Interviewer: What is the target, and where does the binder sit?

Designer: It is a DUF4065 domain-containing protein from Halobacteria. The site combines an N-terminal strand with a neighbouring helical surface. Every structure and outcome we discuss is computed, not measured.

Interviewer: The target sequence is: MSQEKISQEDLVPLALLRAMGGNLQGKTRLQKLAFLLDEEKLGDRLDAYHFRKYDYGPFSKGLLEDIEDLEDKGLVDIHRSRTLGGNTRYDYEITDVGETIVSDIFSRGDASIILEDAEDIAVEYGDLPLRELIELVYEKFPEYKENSVYQY

Our starting minibinder, 69 residues long, is: MSDYFSLKEIAIRILQRPERNPSYSTALYDAFREAYPGVTAESVAAMDDDEFDALLERVRRVARRRRRR

Co-folded model of the target and the binder:
């Protein structure tokens, strides 16, 4: 069997990247938008990721692993740079090849609904500064503040 | 809905699209044409899985070289 596949879980990061105009800045933004997409739109339709209570709210390690796999498949570029504080900043970009493949996937059946849902998330939350996005997630889902180190 | 999306099936559909379709991205199509001159939807459909996976790896390398910066 061919090993070249896109899983249903991969639709989450792909739909978000598409809905954000092909680019998404930062791991925390990716995690929060994926969490909101899952909680507010997808519900039980796509059992994609398990989000845990983490330093800046909901976090899924599987989401980061899947987007790295999409980079290996040539659909996504992950741009890695150093911040002034010495940490690594991650910015995500869908490639031209990825745009072609994603367009085909999201033209079909139930996948097109996932893209519509991601577009709604991008419209509502996509332009929020990261601080406001984190605070909004905590306001909507206070249980995710339990392990938080975030300072207002 | 299927548990996965086959890249072979997607490639076949892409290789069948008319050039006149503006929603059709040329990046993947161009990478296929460079990696395998004369490639067609029919020739891809006739490949076994190992042959397709090897072609896609070549396509992926071509596309990475053509990307950007």
């Amino acid at each position: 069997m061919s090993q070249e596949k896109i899983s249903q879980e991969d639709l989450v990061p792909l739909a978000l990247l598409r809905a954000m105009g092909g680019n998404l800045q930062g791991k925390t933004r990716l995690q929060k938008l994926a969490f909101l997409l899952d909680e507010e739109k997808l519900g039980d339709r796509l059992d994609a990721y398990h989000f845990r209570k983490y330093d800046y709210g909901p976090f899924s390690k599987g989401l980061l692993e899947d987007i790295e796999d999409l980079e290996d498949k040539g659909l996504v570029d992950i741009h890695r740079s150093r911040t002034l504080g010495g940490n690594t900043r991650y910015d995500y970009e869908i490639t031209d090849v990825g745009e072609t493949i994603v367009s085909d996937i999201f033209s079909r059946g139930d996948a097109s609904i996932i893209l519509e849902d991601a577009e709604d998330i991008a419209v509502e939350y996509g332009d929020l500064p990261l601080r406001e996005l984190i605070e909004l997630v905590y306001e909507k889902f206070p249980e995710y503040k339990e392990n938080s180190v975030y300072q207002y | 809905m299927s548990d996965y999306f086959s890249l072979k099936e997607i490639a076949i559909r892409i290789l069948q699209r008319p050039e006149r379709n503006p929603s059709y991205s040329t990046a993947l199509y161009d990478a296929f044409r460079e990696a395998y001159p004369g490639v067609t939807a029919e020739s891809v459909a006739a490949m076994d899985d190992d042959e397709f996976d090897a072609l896609l790896e070549r396509v992926r390398r071509v596309a990475r070289r053509r990307r950007r910066r």

Is complex formation favoured or disfavoured by F5L?

Designer: Strongly disfavoured, in the prediction. Binder Phe5 pairs its strand backbone with target Ile6 and rests its ring against Ile6, Leu11, Ile105 and Ala111. With leucine, no reliable binding arrangement emerges. It is still hydrophobic, but probably fills this patch less well.

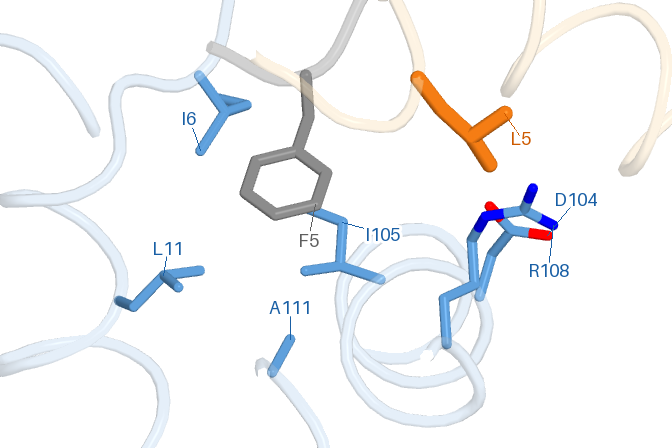
F5L overlaid on the earlier pose, with the old side chain gray, the new one orange and target residues, including Ile6, Leu11 and Ile105, blue. Each close-up shows one of several predicted models, with close polar atoms joined by dashes; some don't hold up in repeat predictions, and the text doesn't count them.

Interviewer: Can I order L28R without worrying about losing binding?

Designer: No, predicted binding drops sharply. Leu28, in the binder's second helix, nestles against target Val97, Thr100 and Ile101. The arginine variant has no dependable placement, plausibly because burying a charge on that largely nonpolar surface is costly.

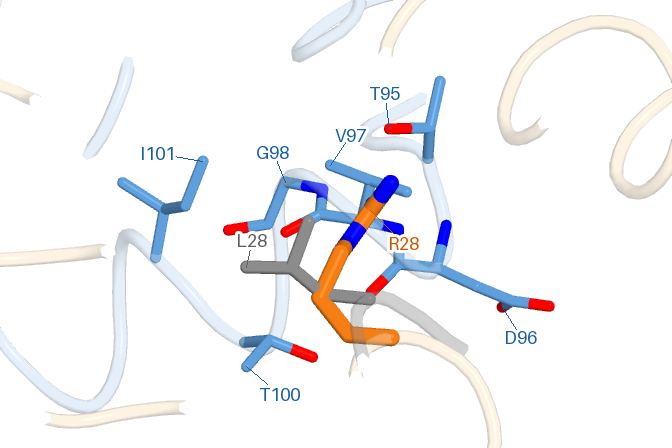
L28R overlaid on the earlier pose, near target Val97, Thr100 and Ile101.

Interviewer: Would dropping A63K+R67M mean missing a better binder?

Designer: No, predicted binding declines steeply. In the binder's fourth helix, Ala63 grazes target Val97, while Arg67 touches target Thr95 and forms a salt bridge with Asp77. Lysine may crowd the interface, and methionine cannot make that bridge, but the variant's pose is uncertain and neither mutation is isolated.

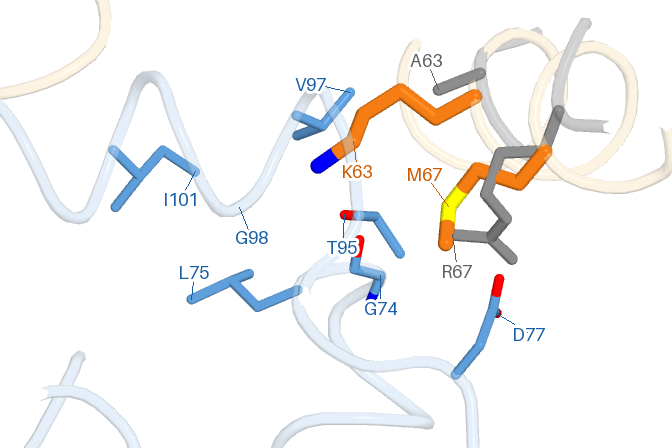
A63K+R67M overlaid on the earlier pose, near target Asp77, Thr95 and Val97.

Interviewer: Does M1E+R60K favour or disfavour the complex?

Designer: The model disfavours it. Binder position 1 has no stable contact before or after. Binder Arg60 forms a salt bridge with target Glu4 and hydrogen-bonds to the Lys73 backbone. The shorter lysine keeps that hydrogen bond and adds one to the target's Asp72 backbone, but loses the bridge. Binder Phe5 also gains contact with target Gln8. The lost bridge may outweigh these gains, though M1E could contribute.

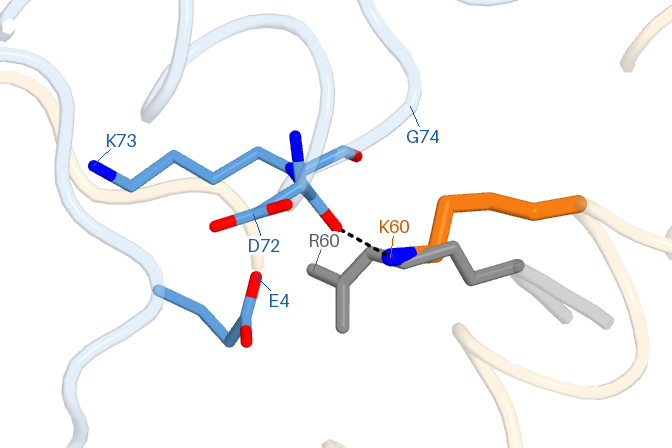
R60K with target Glu4, Asp72 and Lys73.

Interviewer: Can I order A27D+A63K and expect to keep binding?

Designer: No, modelled binding falls a long way, and the pose becomes unreliable. Binder Ala27 lies against target Asp96, so aspartate there could be repelled. Lysine might again crowd target Val97, and I cannot separate the two effects.

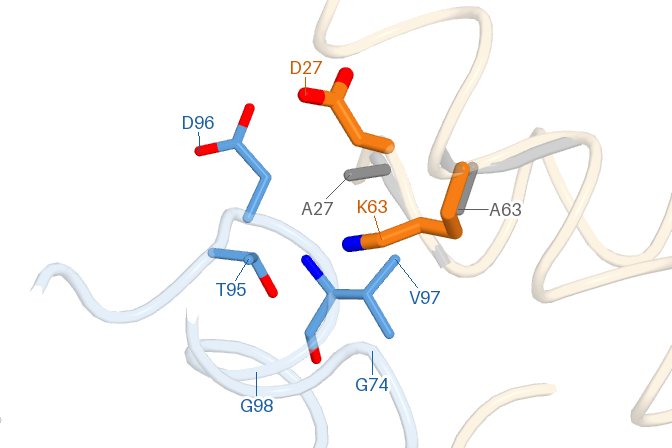
A27D+A63K overlaid on the earlier pose, near target Asp96 and Val97.

Interviewer: If I leave F5M+R60Y off the panel, do I miss a better binder?

Designer: No, it is predicted to bind far worse, with no convincing placement. The binder gives up both the ring against target Ile6, Leu11 and Ile105 and the charge that pairs with target Glu4. Either loss could matter.

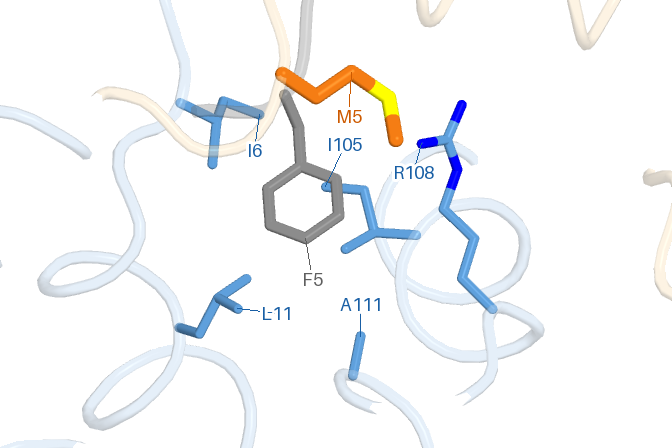
F5M with target Ile6, Leu11 and Ile105.

Interviewer: Is complex formation favoured by D3H+A27V?

Designer: It is heavily disfavoured in the model. Binder His3 keeps the backbone hydrogen bond to target Gln8 and adds packing there, while binder Val27 touches target Asp96 as alanine does. Binder Tyr4 gains target Ser7, and binder Arg67 loses target Thr95. These small shifts don't explain so large a decline.

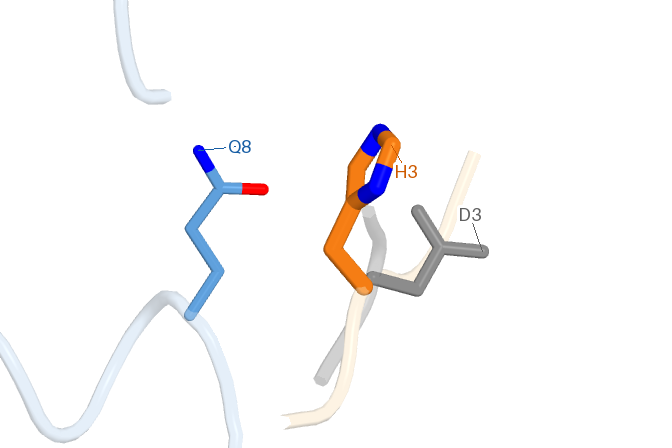
D3H with target Gln8.

Interviewer: Is S25Q+R64A safe to order, as far as binding goes?

Designer: No, expected binding is much weaker, and the pose is uncertain. Binder Ser25 only brushes target Thr100, whereas binder Arg64 hydrogen-bonds to the backbone of target Glu71 and Asp72. Alanine's side chain cannot do that, although the bulkier glutamine may share the blame.

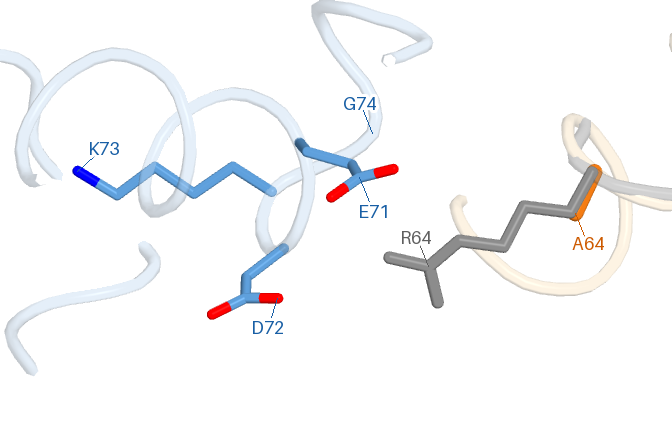
R64A with target Glu71, Asp72 and Lys73.

Interviewer: Would skipping R13H+L56K cost me a better binder?

Designer: No, predicted binding falls greatly. Binder Arg13 forms a salt bridge with target Asp104 and lies against target Arg108 despite their like charges, while binder Leu56 contacts target Glu4. Histidine, shorter and mostly neutral, probably gives up the bridge. Lysine near Glu4 looks attractive, but there is no trustworthy pose to show them pairing.

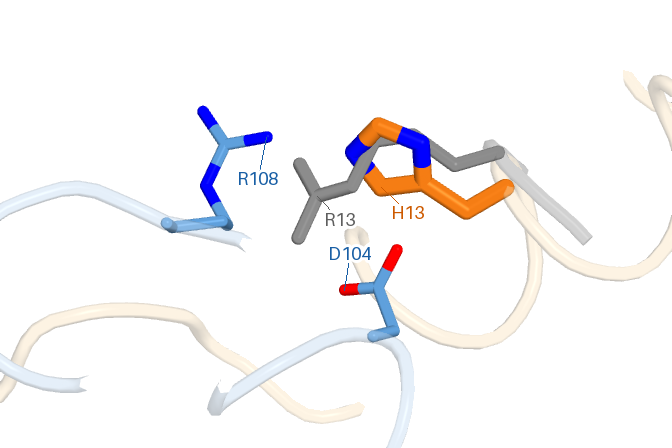
R13H overlaid on the earlier pose, near target Asp104 and Arg108.

Interviewer: Is the complex favoured or disfavoured by R67H?

Designer: Strongly disfavoured, the model suggests. Binder Arg67 reaches target Asp77 and Thr95, whereas the histidine variant cannot be placed with confidence. A short, rigid ring may be poor at reaching polar partners along this edge.

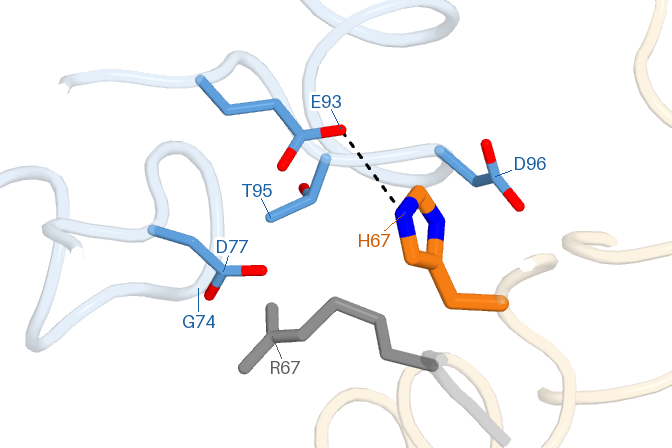
R67H with target Asp77, Thr95 and Asp96.

Interviewer: Can I order D3N+F5N without losing binding?

Designer: No, computed binding drops severely, and the binder finds no clear seat. Binder Asp3 bonds to target Gln8 through its backbone, which asparagine could also do. Replacing the Phe5 ring with a small polar amide on the target's hydrophobic patch seems the likelier problem, though the mutations come together.

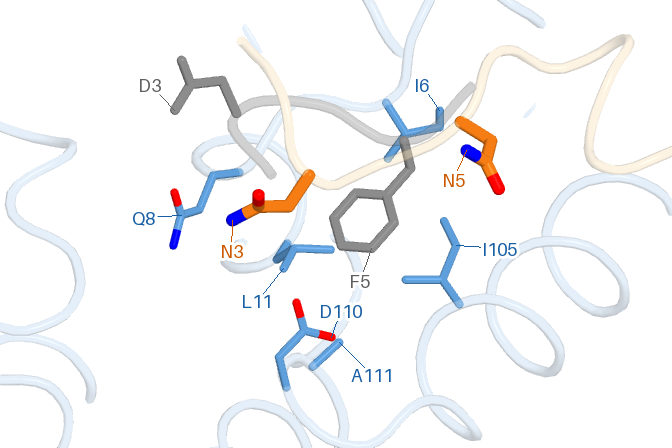
D3N+F5N with target Ile6, Gln8, Leu11 and Ile105.

Interviewer: Would dropping F5Y+R67Q mean missing a better binder?

Designer: No, binding is predicted to decline. Binder Tyr5 keeps the strand pairing and most packing but loses target Ala111. Binder Gln67 gives up the bridge to target Asp77, keeps Thr95, and contacts Asp96, hydrogen-bonding to its backbone. Binder Ser6 and Lys8 also pick up target Gln3. Tyrosine's hydroxyl may suit the hydrophobic patch poorly, but either mutation could be responsible.

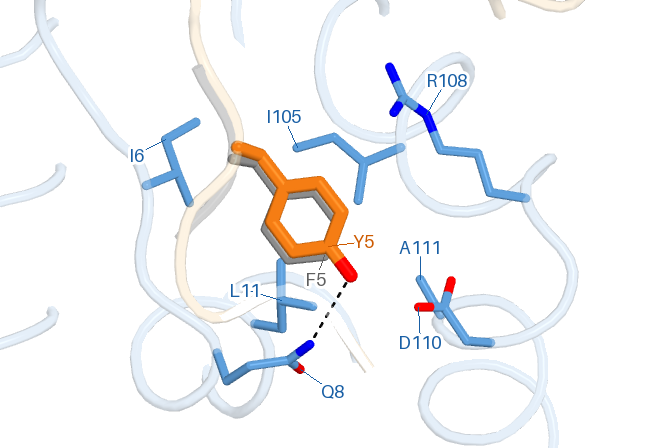
F5Y with target Ile6, Leu11, Ile105 and Ala111.

Interviewer: Does L7Y+I10L favour or disfavour complex formation?

Designer: It is strongly disfavoured in the prediction, so the starting design remains the current lead. In the binder's first helix, Leu7 lies against target Glu4, Ile6 and Ile101, and Ile10 against target Ile101, Asp104 and Ile105. Tyrosine's bulk or leucine's different branching may spoil that fit, but the pose is too uncertain to tell.

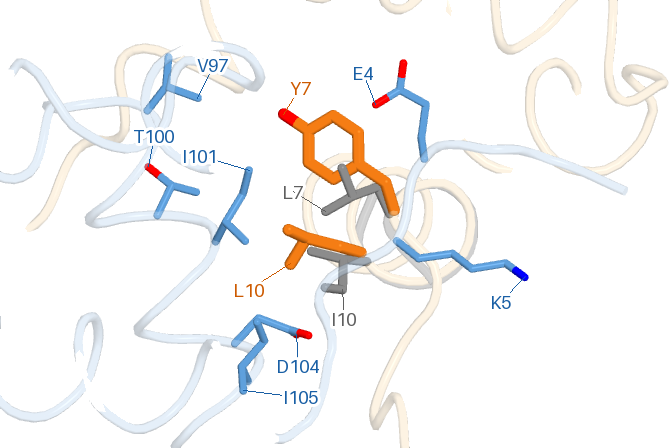
L7Y+I10L overlaid on the earlier pose, near target Glu4, Ile101 and Ile105.

Interviewer: Can I order A27P without worrying about binding?

Designer: Yes, predicted binding improves, and this becomes the current lead. Binder Pro27 touches target Asp96 just as alanine does, while binder Phe52 gains contact with target Glu4 and binder Arg67 with target Asp96. Proline often suits the start of a helix, and may steady the second helix here.

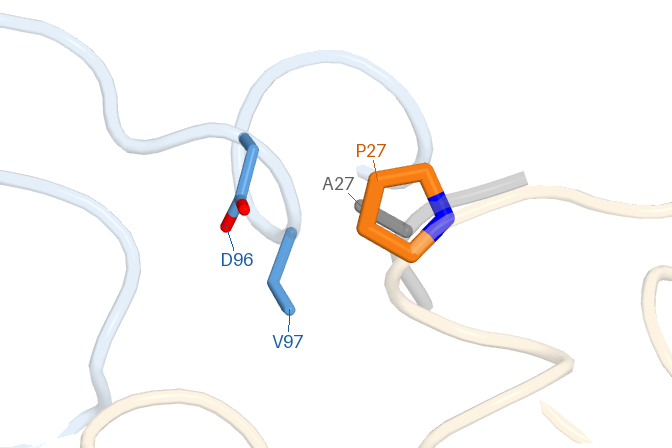
A27P with target Asp96 and Val97.

Interviewer: If I skip adding S2P+R67Q to that lead, do I miss a better binder?

Designer: Yes, keep it; it is predicted to bind better and becomes the current lead. Binder Pro2 retains serine's backbone hydrogen bond to target Gln8. Binder Gln67 trades salt bridges with target Asp77 and Asp96, and contact with Thr95, for a hydrogen bond to the Asp96 backbone. The binder's Met1 backbone now bonds to target Asp110, and its Thr26 meets target Thr100, though its Asp3 loses target Gln8 and its Phe52 loses target Glu4. Proline may organise the binder's N-terminus, but neither mutation is isolated, and R67Q also appears in a worse variant alongside F5Y.

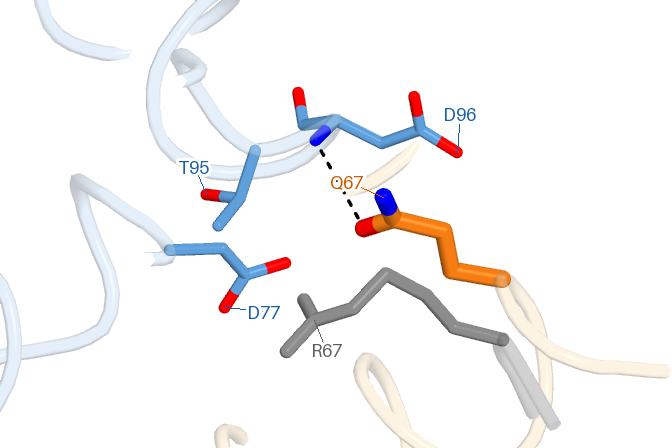
R67Q with target Asp77, Thr95 and Asp96.

Interviewer: Is complex formation favoured or disfavoured by adding K8R?

Designer: Strongly disfavoured in the model, so the current lead stands. Binder Lys8 only grazes target Glu4, whereas arginine forms a salt bridge with it, and binder Phe52 and Arg60 gain contacts too. However, binder Asp49 loses its hydrogen bonds to the backbone of target Met1 and Ser2, stops resting on Ser2, and comes near the like-charged Glu4. That disruption may cost more than the bridge provides.

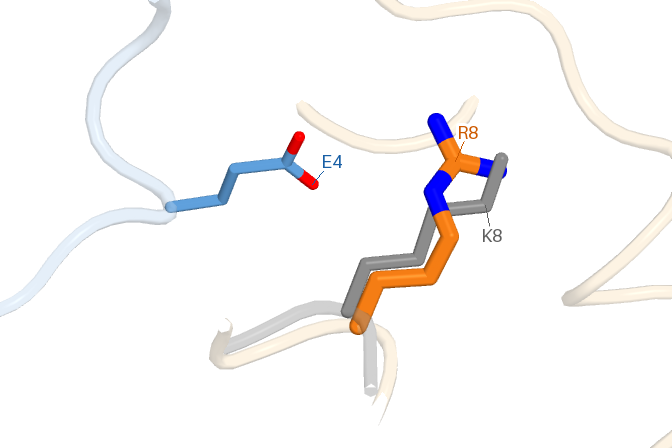
K8R with target Glu4.

Interviewer: Which design comes out best overall?

Designer: The one carrying S2P+A27P+R67Q. It is predicted to bind far better than the start, with a confidently modelled interface.

Its sequence is: MPDYFSLKEIAIRILQRPERNPSYSTPLYDAFREAYPGVTAESVAAMDDDEFDALLERVRRVARRRQRR

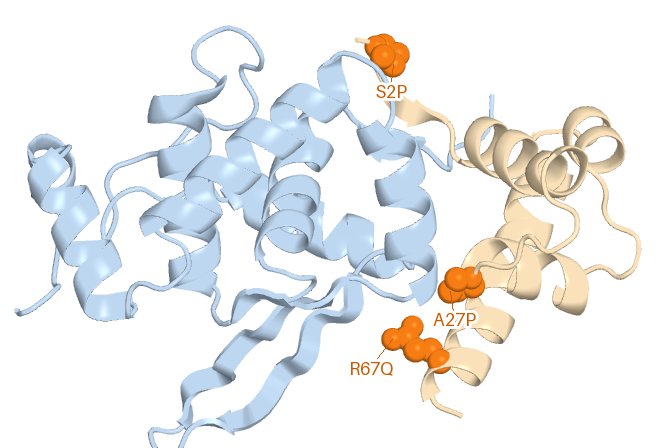
The final complex, with the target pale blue, the binder pale orange and the S2P+A27P+R67Q side chains as orange spheres.

Interviewer: So what does this target want from a binder?

Designer: The predictions favour a strand paired with target Ile6 and a closely fitted hydrophobic centre. Binder Phe5 covers target Ile6, Leu11 and Ile105, while binder Leu7, Ile10 and Leu28 gather around target Ile101. At the rim, they favour keeping binder Arg13 opposite target Asp104 and binder Arg60 opposite target Glu4. Proline suits binder position 27, and Pro2 with Gln67 helps as a pair.

They argue against replacing the binder's Phe5, or putting arginine at 28 or histidine at 67. Lysine at 63 is suspect too, though it only appears in pairs. And a new salt bridge is no guarantee, since binder Arg8 makes one while predicted binding falls sharply.